How can a binder grip a surface where greasy side chains lie among charged and polar ones? Covering the nonpolar parts releases water, but burying a polar group costs energy unless it finds a partner. A largely helical site on the LexA repressor from Eubacteriales poses this problem to a nanobody.

Target sequence: MVGPVFNHVCLSNQDLLNAIKNYTERHGYSPTIRELSKITGAGVGTVHKHLNELLYGGYVKVEQPRRRALRVVKDYD

Starting nanobody: QLQLVESGGGLVQAGGSMRLSCAASRNIGNMLVGWHRQAPGKQRELVAKIYDDRTDYADSVKGRFTISRDNTKNTVYLQMNSLKVEDTAVYYCAAFDASRIEEYWGQGTQVTVSS

Predicted starting complex, target first:
């Protein structure tokens, strides 16, 4: 029996980056915050935190002036 | 929405100092904020950024520029010391709102460093 563990409490910056990358490859456009929350199982606040970290680290950029503006620009490793 | 207004630019002699201010219309203390610059004929480049208690700088300005913020005034600063002619540019501040996946930009302030 699998107990209720917040499997995405330990969501890493790399996990969020991969979610953005995989979503974008599959759809041809980047995900929203709500879509990332659904995909990862993490709360919106957790997604915000990791997104800020990815932007700070230069792993994504915002491509203005568009909806769905996230773009992955470098990978970990 | 969010409005950002840069101020403090102007003409300064090489070797001088200048402080730029980016005043926000609301609290930006939980946002990634950056200073960017664009020299004539060049692409805009990130100069300095602040998120939470962390700061980082472009190699060309390390040791000369300092980014800081005062959350009681919704203001982010760029202290520029030991200015060089190549620092001449329009300086823009930008803030990222993660909840909307949006960047907000100011109109820019001109910095001109004369030799």
């Amino acid at each position: 029996m699998v107990g209720p563990v917040f499997n995405h409490v330990c969501l890493s910056n790399q996990d969020l980056l991969n979610a953005i990358k995989n979503y974008t490859e599959r759809h041809g456009y980047s995900p929203t915050i709500r879509e990332l929350s659904k995909i990862t199982g993490a709360g919106v606040g957790t997604v915000h935190k990791h997104l800020n970290e990815l932007l700070y680290g230069g792993y994504v950029k915002v491509e203005q002036p568009r909806r769905r503006a996230l773009r992955v620009v470098k990978d970990y490793d | 929405q969010l409005q950002l207004v840069e101020s403090g630019g102007g003409l300064v002699q090489a070797g001088g100092s200048m402080r730029l201010s980016c005043a926000a219309s609301r609290n930006i203390g939980n946002m990634l904020v950056g200073w960017h610059r664009q020299a004539p004929g060049k692409q805009r480049e990130l100069v300095a950024k602040i998120y939470d208690d962390r700061t980082d700088y472009a190699d060309s300005v390390k040791g000369r520029f300092t980014i800081s913020r005062d959350n009681t005034k919704n203001t982010v600063y760029l202290q520029m010391n030991s200015l060089k002619v190549e620092d001449t540019a329009v300086y823009y501040c930008a803030a990222f709102d993660a909840s909307r996946i949006e960047e907000y930009w100011g109109q820019g302030t001109q910095v001109t460093v004369s030799s």

Every structure here, and every gain, loss or neutral result, is a computational estimate rather than a measurement. Residues are numbered sequentially along each chain, not by an antibody scheme.

## F96Y

In the binder's CDR3 loop, Phe96 rests against the target's Leu51, Leu55 and Val62. What does adding a hydroxyl do?

Prediction: F96Y is expected to hurt relative to the starting design. The mutant has no reliable placement, but a polar group may be costly among these aliphatic side chains.

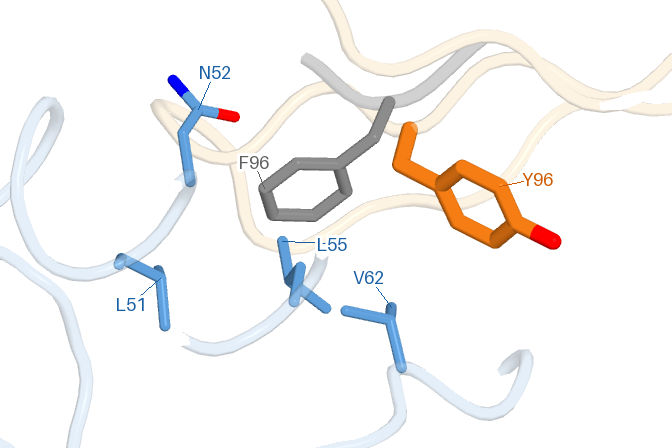
F96Y near target Leu51, Leu55 and Val62, with the old side chain gray, the new one orange and target residues blue. Here and below, any dashes link polar atoms that lie close in one sampled model; the discussion ignores those that don't recur across predictions.

## K49W

The binder's Lys49, in CDR2, lies against target Tyr56 and hydrogen-bonds to its backbone. Can tryptophan take its place?

Prediction: The modelled interface deteriorates sharply, leaving the binding geometry uncertain. A rigid indole probably cannot reproduce the bond made by lysine's flexible tip.

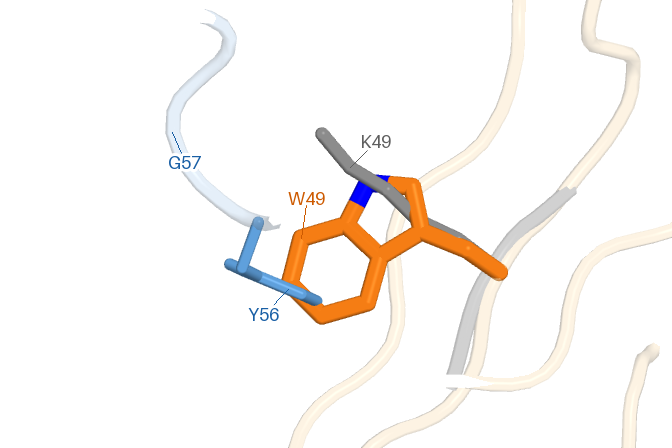
K49W overlaid on the earlier design's pose, beside target Tyr56 and Gly57.

## Y51R

Tyr51 of CDR2 contacts Asn52 and Tyr56 on a target helix. What if its ring gives way to arginine?

Prediction: Y51R is predicted to be very damaging. New contacts cannot be assigned with confidence; a charged group may be hard to accommodate where the ring sat.

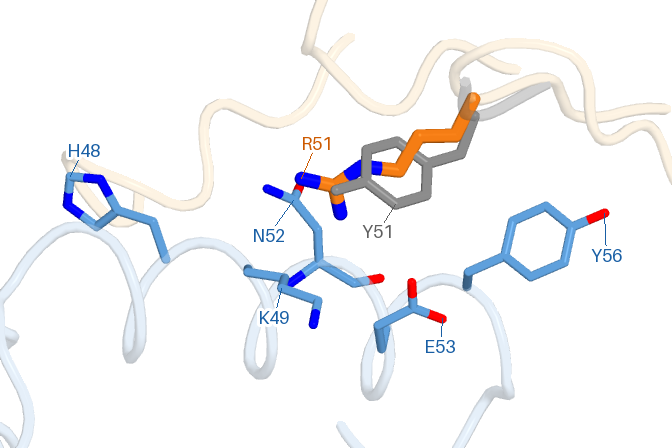
Y51R overlaid on the earlier design's pose, near target Asn52, Glu53 and Tyr56.

## A98S

Ala98 of CDR3 touches the target's His48. How does serine, just one oxygen larger, compare?

Prediction: This change is expected to hurt, and no dependable pose emerges. The hydroxyl may lose water without gaining a partner.

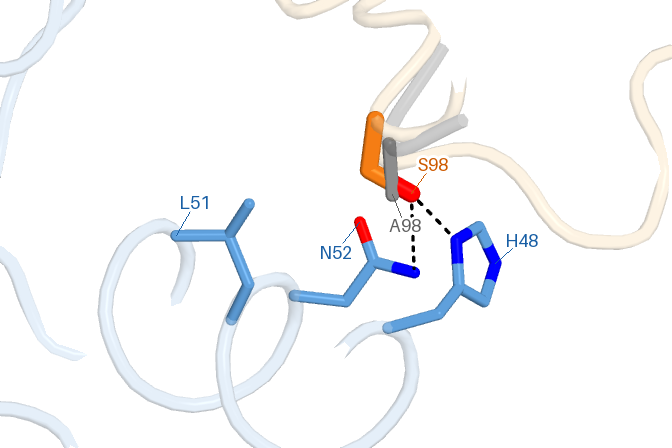
A98S with target His48, Leu51 and Asn52.

## Y51H

Histidine keeps an aromatic ring where binder Tyr51 meets target Asn52 and Tyr56. Can one ring stand in for another?

Prediction: The modelled interface deteriorates greatly, with no settled arrangement. Perhaps the smaller, more polar imidazole offers too little hydrophobic surface.

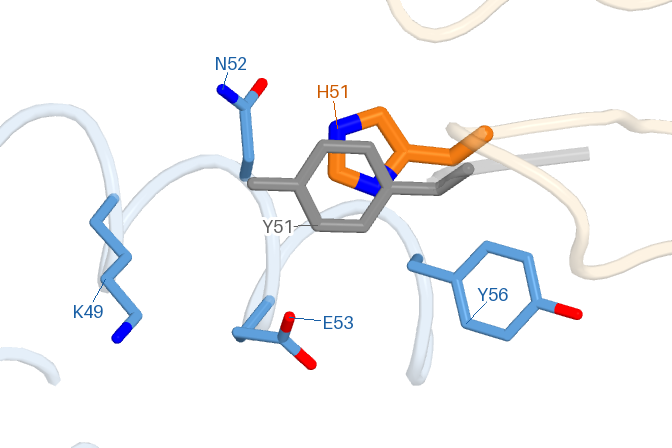
Y51H with target Asn52, Glu53 and Tyr56.

## R54S

Arg54 of CDR2 forms a salt bridge with target Glu53 and leans on target Tyr56. What follows from shortening it to serine?

Prediction: R54S is expected to hurt badly. Its pose is unresolved, but serine lacks both the charge and the reach for that salt bridge, a likely cause.

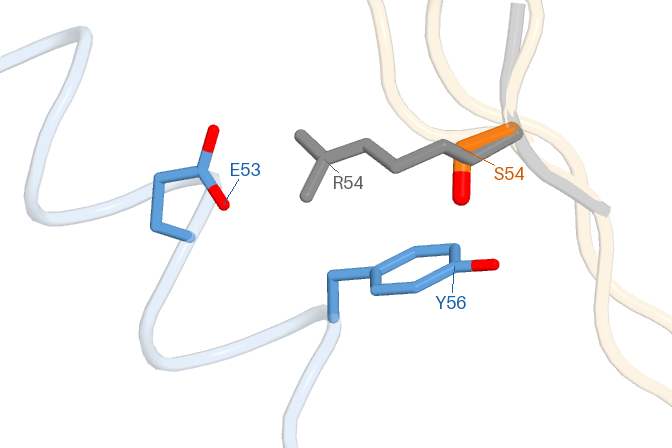
R54S overlaid on the earlier design's pose, beside target Glu53 and Tyr56.

## I101L

Ile101 of CDR3 nestles among the target's Ile33, Leu51 and Leu70. Does switching to its isomer, leucine, matter?

Prediction: The switch is predicted to be damaging, and the mutant cannot be placed reliably. Since size and greasiness hardly differ, branching probably matters here.

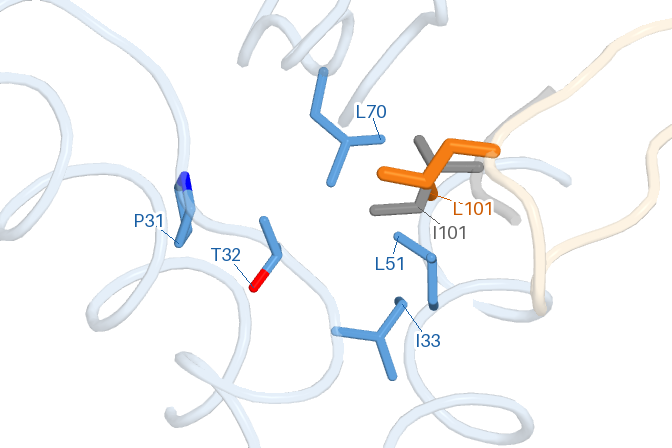
I101L among target Ile33, Leu51 and Leu70.

## D56Y

The binder's Asp56, in CDR2, only grazes the target's Tyr56. What happens with a tyrosine on each side?

Prediction: The modelled interface deteriorates, with no trustworthy geometry to explain why. The starting nanobody remains the best design so far.

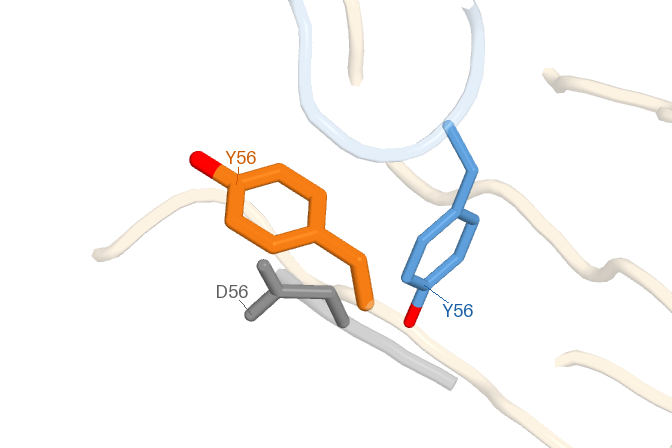
D56Y beside target Tyr56.

## E103L

Glu103 of CDR3 lies against target Val62 and Gln64, with a backbone hydrogen bond to the latter. How does leucine fare here?

Prediction: E103L is predicted to be advantageous and is carried forward. The backbone bond survives, though the packing contacts drop away, so contacts do not explain the gain. Removing a charge beside nonpolar Val62 may contribute.

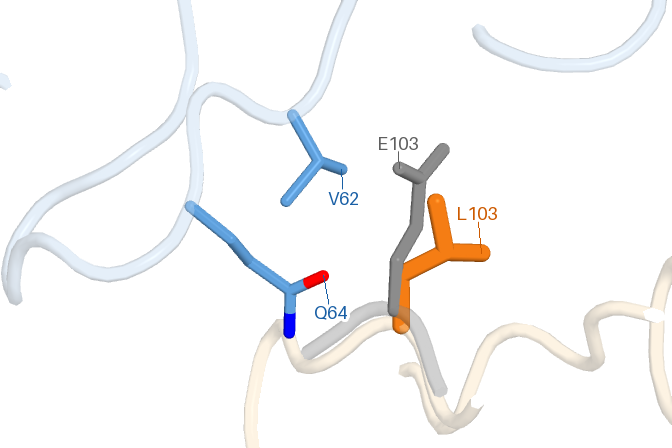
E103L with target Val62 and Gln64.

## S99P

Ser99 of CDR3 makes only glancing contact with target Ile33 and His48. What does proline do in this loop?

Prediction: The modelled interface improves, and S99P joins E103L in the best design so far. Pro99 settles against His48, while binder Leu103 now meets target Val62. Proline's restricted backbone may hold the loop in a suitable shape.

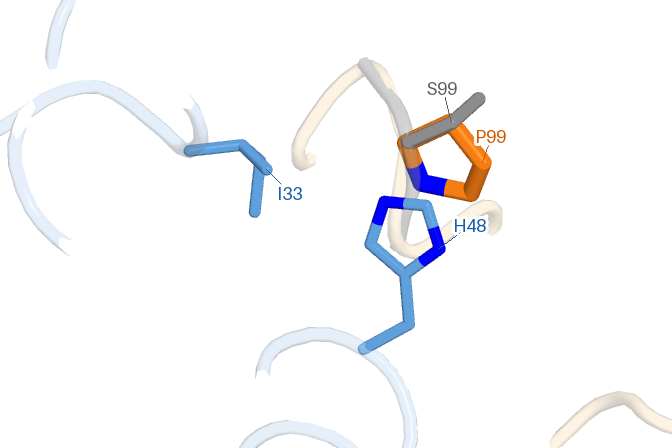
S99P with target Ile33 and His48.

## Y51L

Binder Tyr51 now touches target Glu53 as well as Asn52 and Tyr56. What if it becomes an aliphatic leucine?

Prediction: Y51L is predicted to be tolerated, but brings no clear gain and is not kept. Leucine contacts the same residues, while binder Arg54 loses contact with Tyr56 and binder Asp52 comes near the like-charged Glu53. Given the arginine and histidine results on the starting design, hydrophobic surface seems more important than aromaticity.

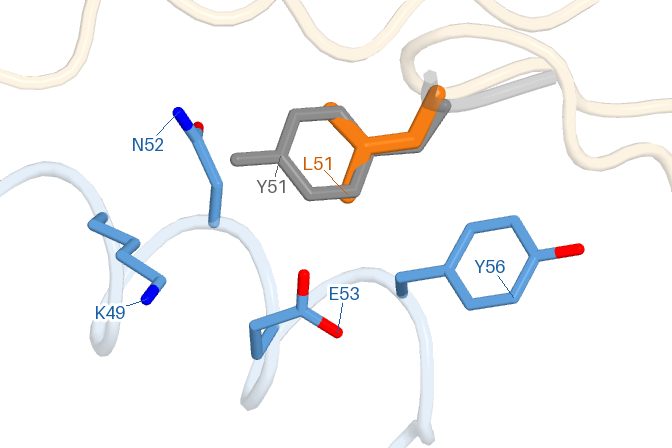
Y51L with target Asn52, Glu53 and Tyr56.

## A98R

Binder Ala98 still sits against target His48. How does a long, positively charged arginine behave there?

Prediction: A98R is expected to hurt severely. No convincing complex results, plausibly because arginine needs far more room than a methyl group.

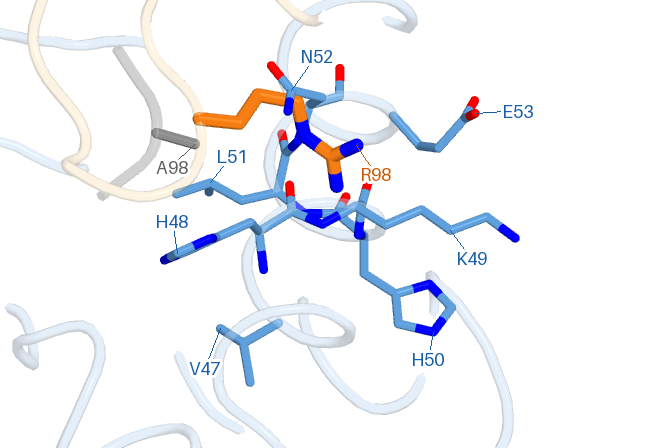
A98R overlaid on the earlier design's pose, along target Val47 to Glu53.

## D56L

Binder Asp56 scarcely reaches target Tyr56. What comes of replacing it with leucine, similar in shape but nonpolar?

Prediction: The modelled interface holds about level, so Asp56 stays. Leu56 rests on Tyr56 and binder Lys49 gains a hydrogen bond to the backbone of target Leu55. However, binder Asp52 approaches target Glu53, and their repulsion may offset those gains.

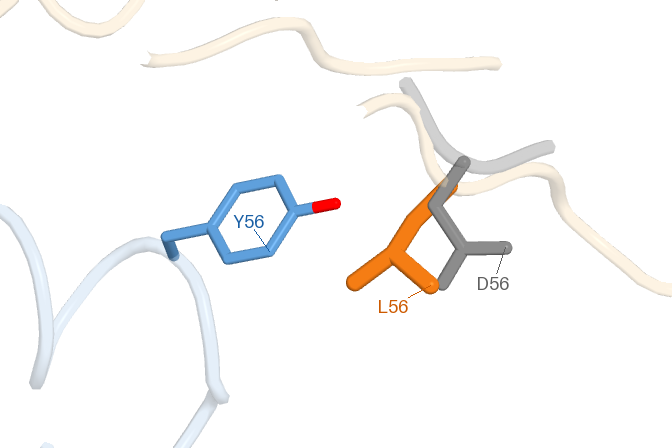
D56L beside target Tyr56.

## E102Y

Glu102 of CDR3 just brushes Gln64 in a target loop. What does tyrosine make of this position?

Prediction: E102Y is expected to help and is kept alongside E103L and S99P. Tyr102 lies against Gln64, probably because its broad ring offers the glutamine more surface than a flexible, hydrated glutamate does.

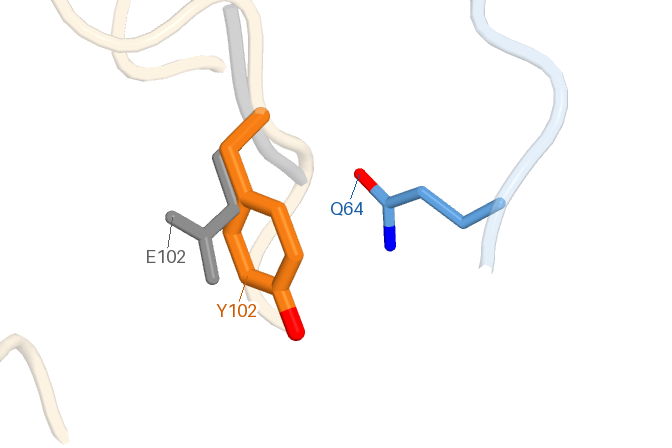
E102Y beside target Gln64.

## D52G

Asp52 of CDR2 has no consistent contact with the target. Does removing its side chain make a difference?

Prediction: D52G is predicted to be tolerated, with no real benefit, and is not adopted. Glycine also makes no lasting contact, suggesting that this side chain contributes little.

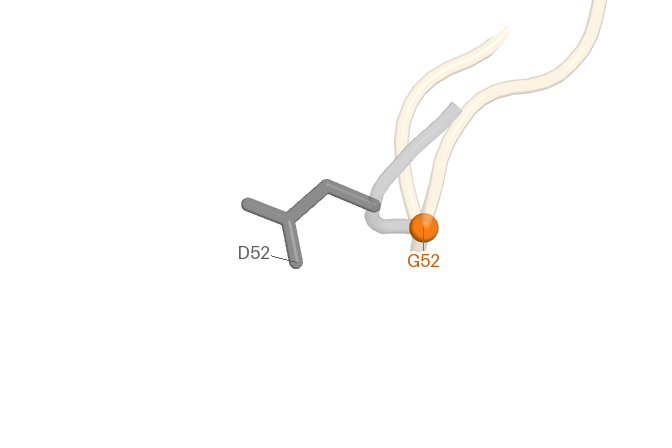
D52G, with no target residue close enough to be drawn.

## I101W

Binder Ile101 now contacts target Thr32 along with Ile33, Leu51 and Leu70. How does this cluster receive tryptophan?

Prediction: The modelled interface deteriorates steeply, and the binder's position becomes uncertain. The indole is probably too bulky for a space fitted to isoleucine.

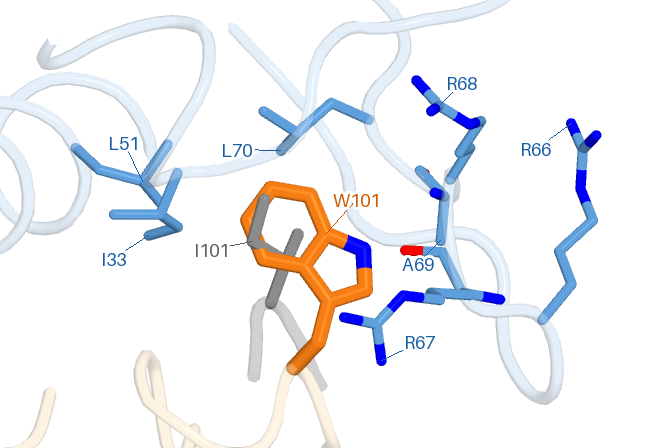
I101W near target Ile33, Leu51 and Arg66 to Leu70.

## A98Q

Glutamine is uncharged and can both donate and accept hydrogen bonds. What if it replaces binder Ala98 against target His48?

Prediction: A98Q is predicted to be highly damaging and yields no credible pose. Together with serine and arginine, it suggests a tight spot that disfavors polarity and, above all, bulk.

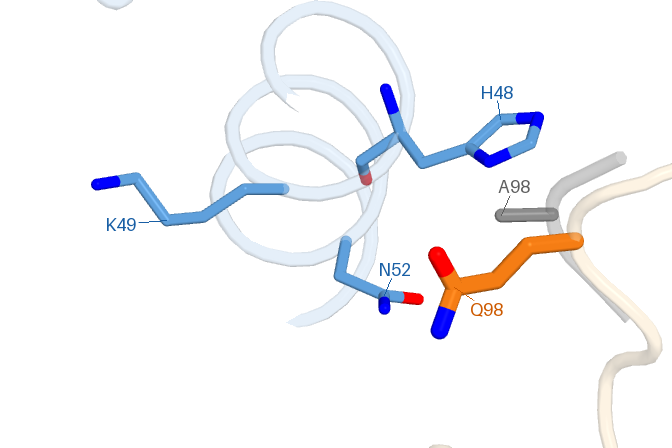
A98Q with target His48, Lys49 and Asn52.

## L32G

Leu32 of CDR1 presses on the target's Leu55 and Tyr56. What happens when glycine leaves only the backbone?

Prediction: L32G is expected to hurt greatly. Gly32 makes backbone hydrogen bonds to target Asn52 and Tyr56, and the interface rearranges. Binder Leu46 and Phe96 reach Tyr56, while binder Tyr51 leaves it for target Lys49. Binder Thr55 loses its backbone bond to Tyr56, and binder Ile101 parts from target Leu51. The new contacts apparently cannot repay the lost ones.

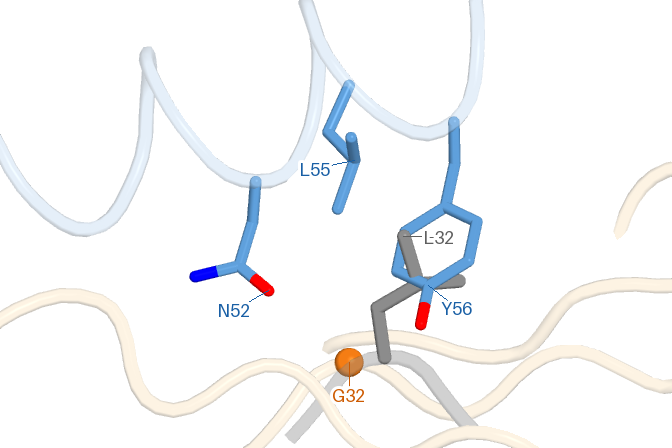
L32G with target Asn52, Leu55 and Tyr56.

## I101Y

Binder Ile101 touches polar Thr32 and nonpolar Ile33, Leu51 and Leu70 on the target. Does tyrosine, a ring with a polar tip, suit that mixture?

Prediction: I101Y is predicted to be severely damaging, and its contacts cannot be established. As with leucine and tryptophan, a mismatch in shape is the likely reason.

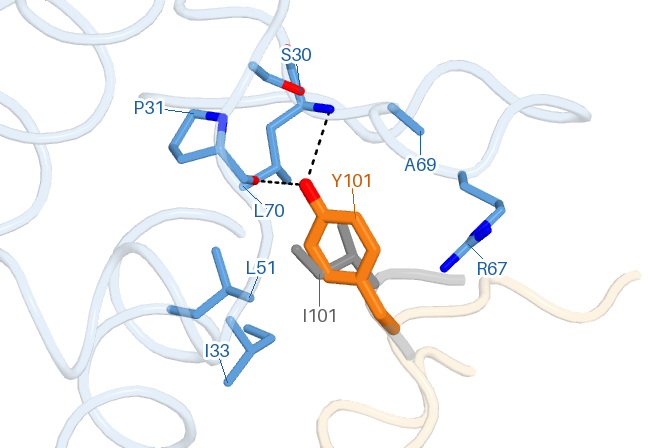
I101Y near target Pro31, Ile33, Leu51 and Leu70.

## What the predictions favor

The best design overall carries S99P, E102Y and E103L. Its interface is modelled with confidence and is predicted to be far better than the starting one.

Final nanobody: QLQLVESGGGLVQAGGSMRLSCAASRNIGNMLVGWHRQAPGKQRELVAKIYDDRTDYADSVKGRFTISRDNTKNTVYLQMNSLKVEDTAVYYCAAFDAPRIYLYWGQGTQVTVSS

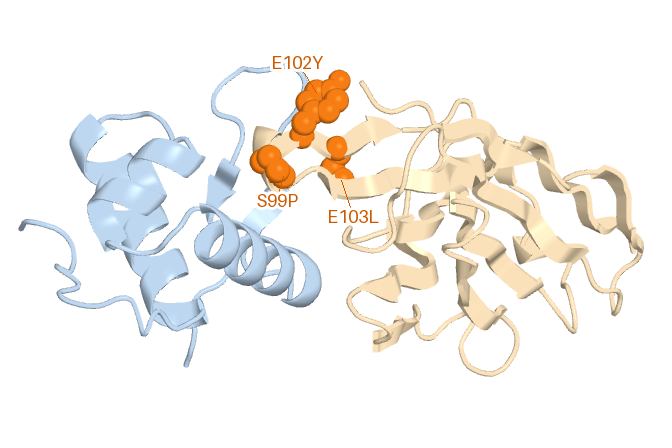
The whole final complex, with the target pale blue, the binder pale orange and side chains that differ from the start as orange spheres.

In CDR3, the predictions favor closely fitted nonpolar side chains: Phe96 against target Leu51, Leu55 and Val62, and Ile101 among target Thr32, Ile33, Leu51 and Leu70. The binder's small Ala98 and rigid Pro99 suit target His48. Near target Val62 and Gln64, binder Tyr102 and Leu103 are preferred to glutamates.

Around target Tyr56, they favor the binder's hydrophobic Leu32, the hydrogen bonds from its Lys49 and its Thr55 backbone, and tyrosine or leucine at position 51, with binder Arg54 pairing with target Glu53. Binder positions 52 and 56 tolerate glycine and leucine, respectively, without gain.

On the binder, the predictions argue against bulk or polarity at 98, reshaping 101, a hydroxyl at 96, arginine or histidine at 51, tyrosine at 56, and giving up the contacts of Leu32, Lys49 or Arg54.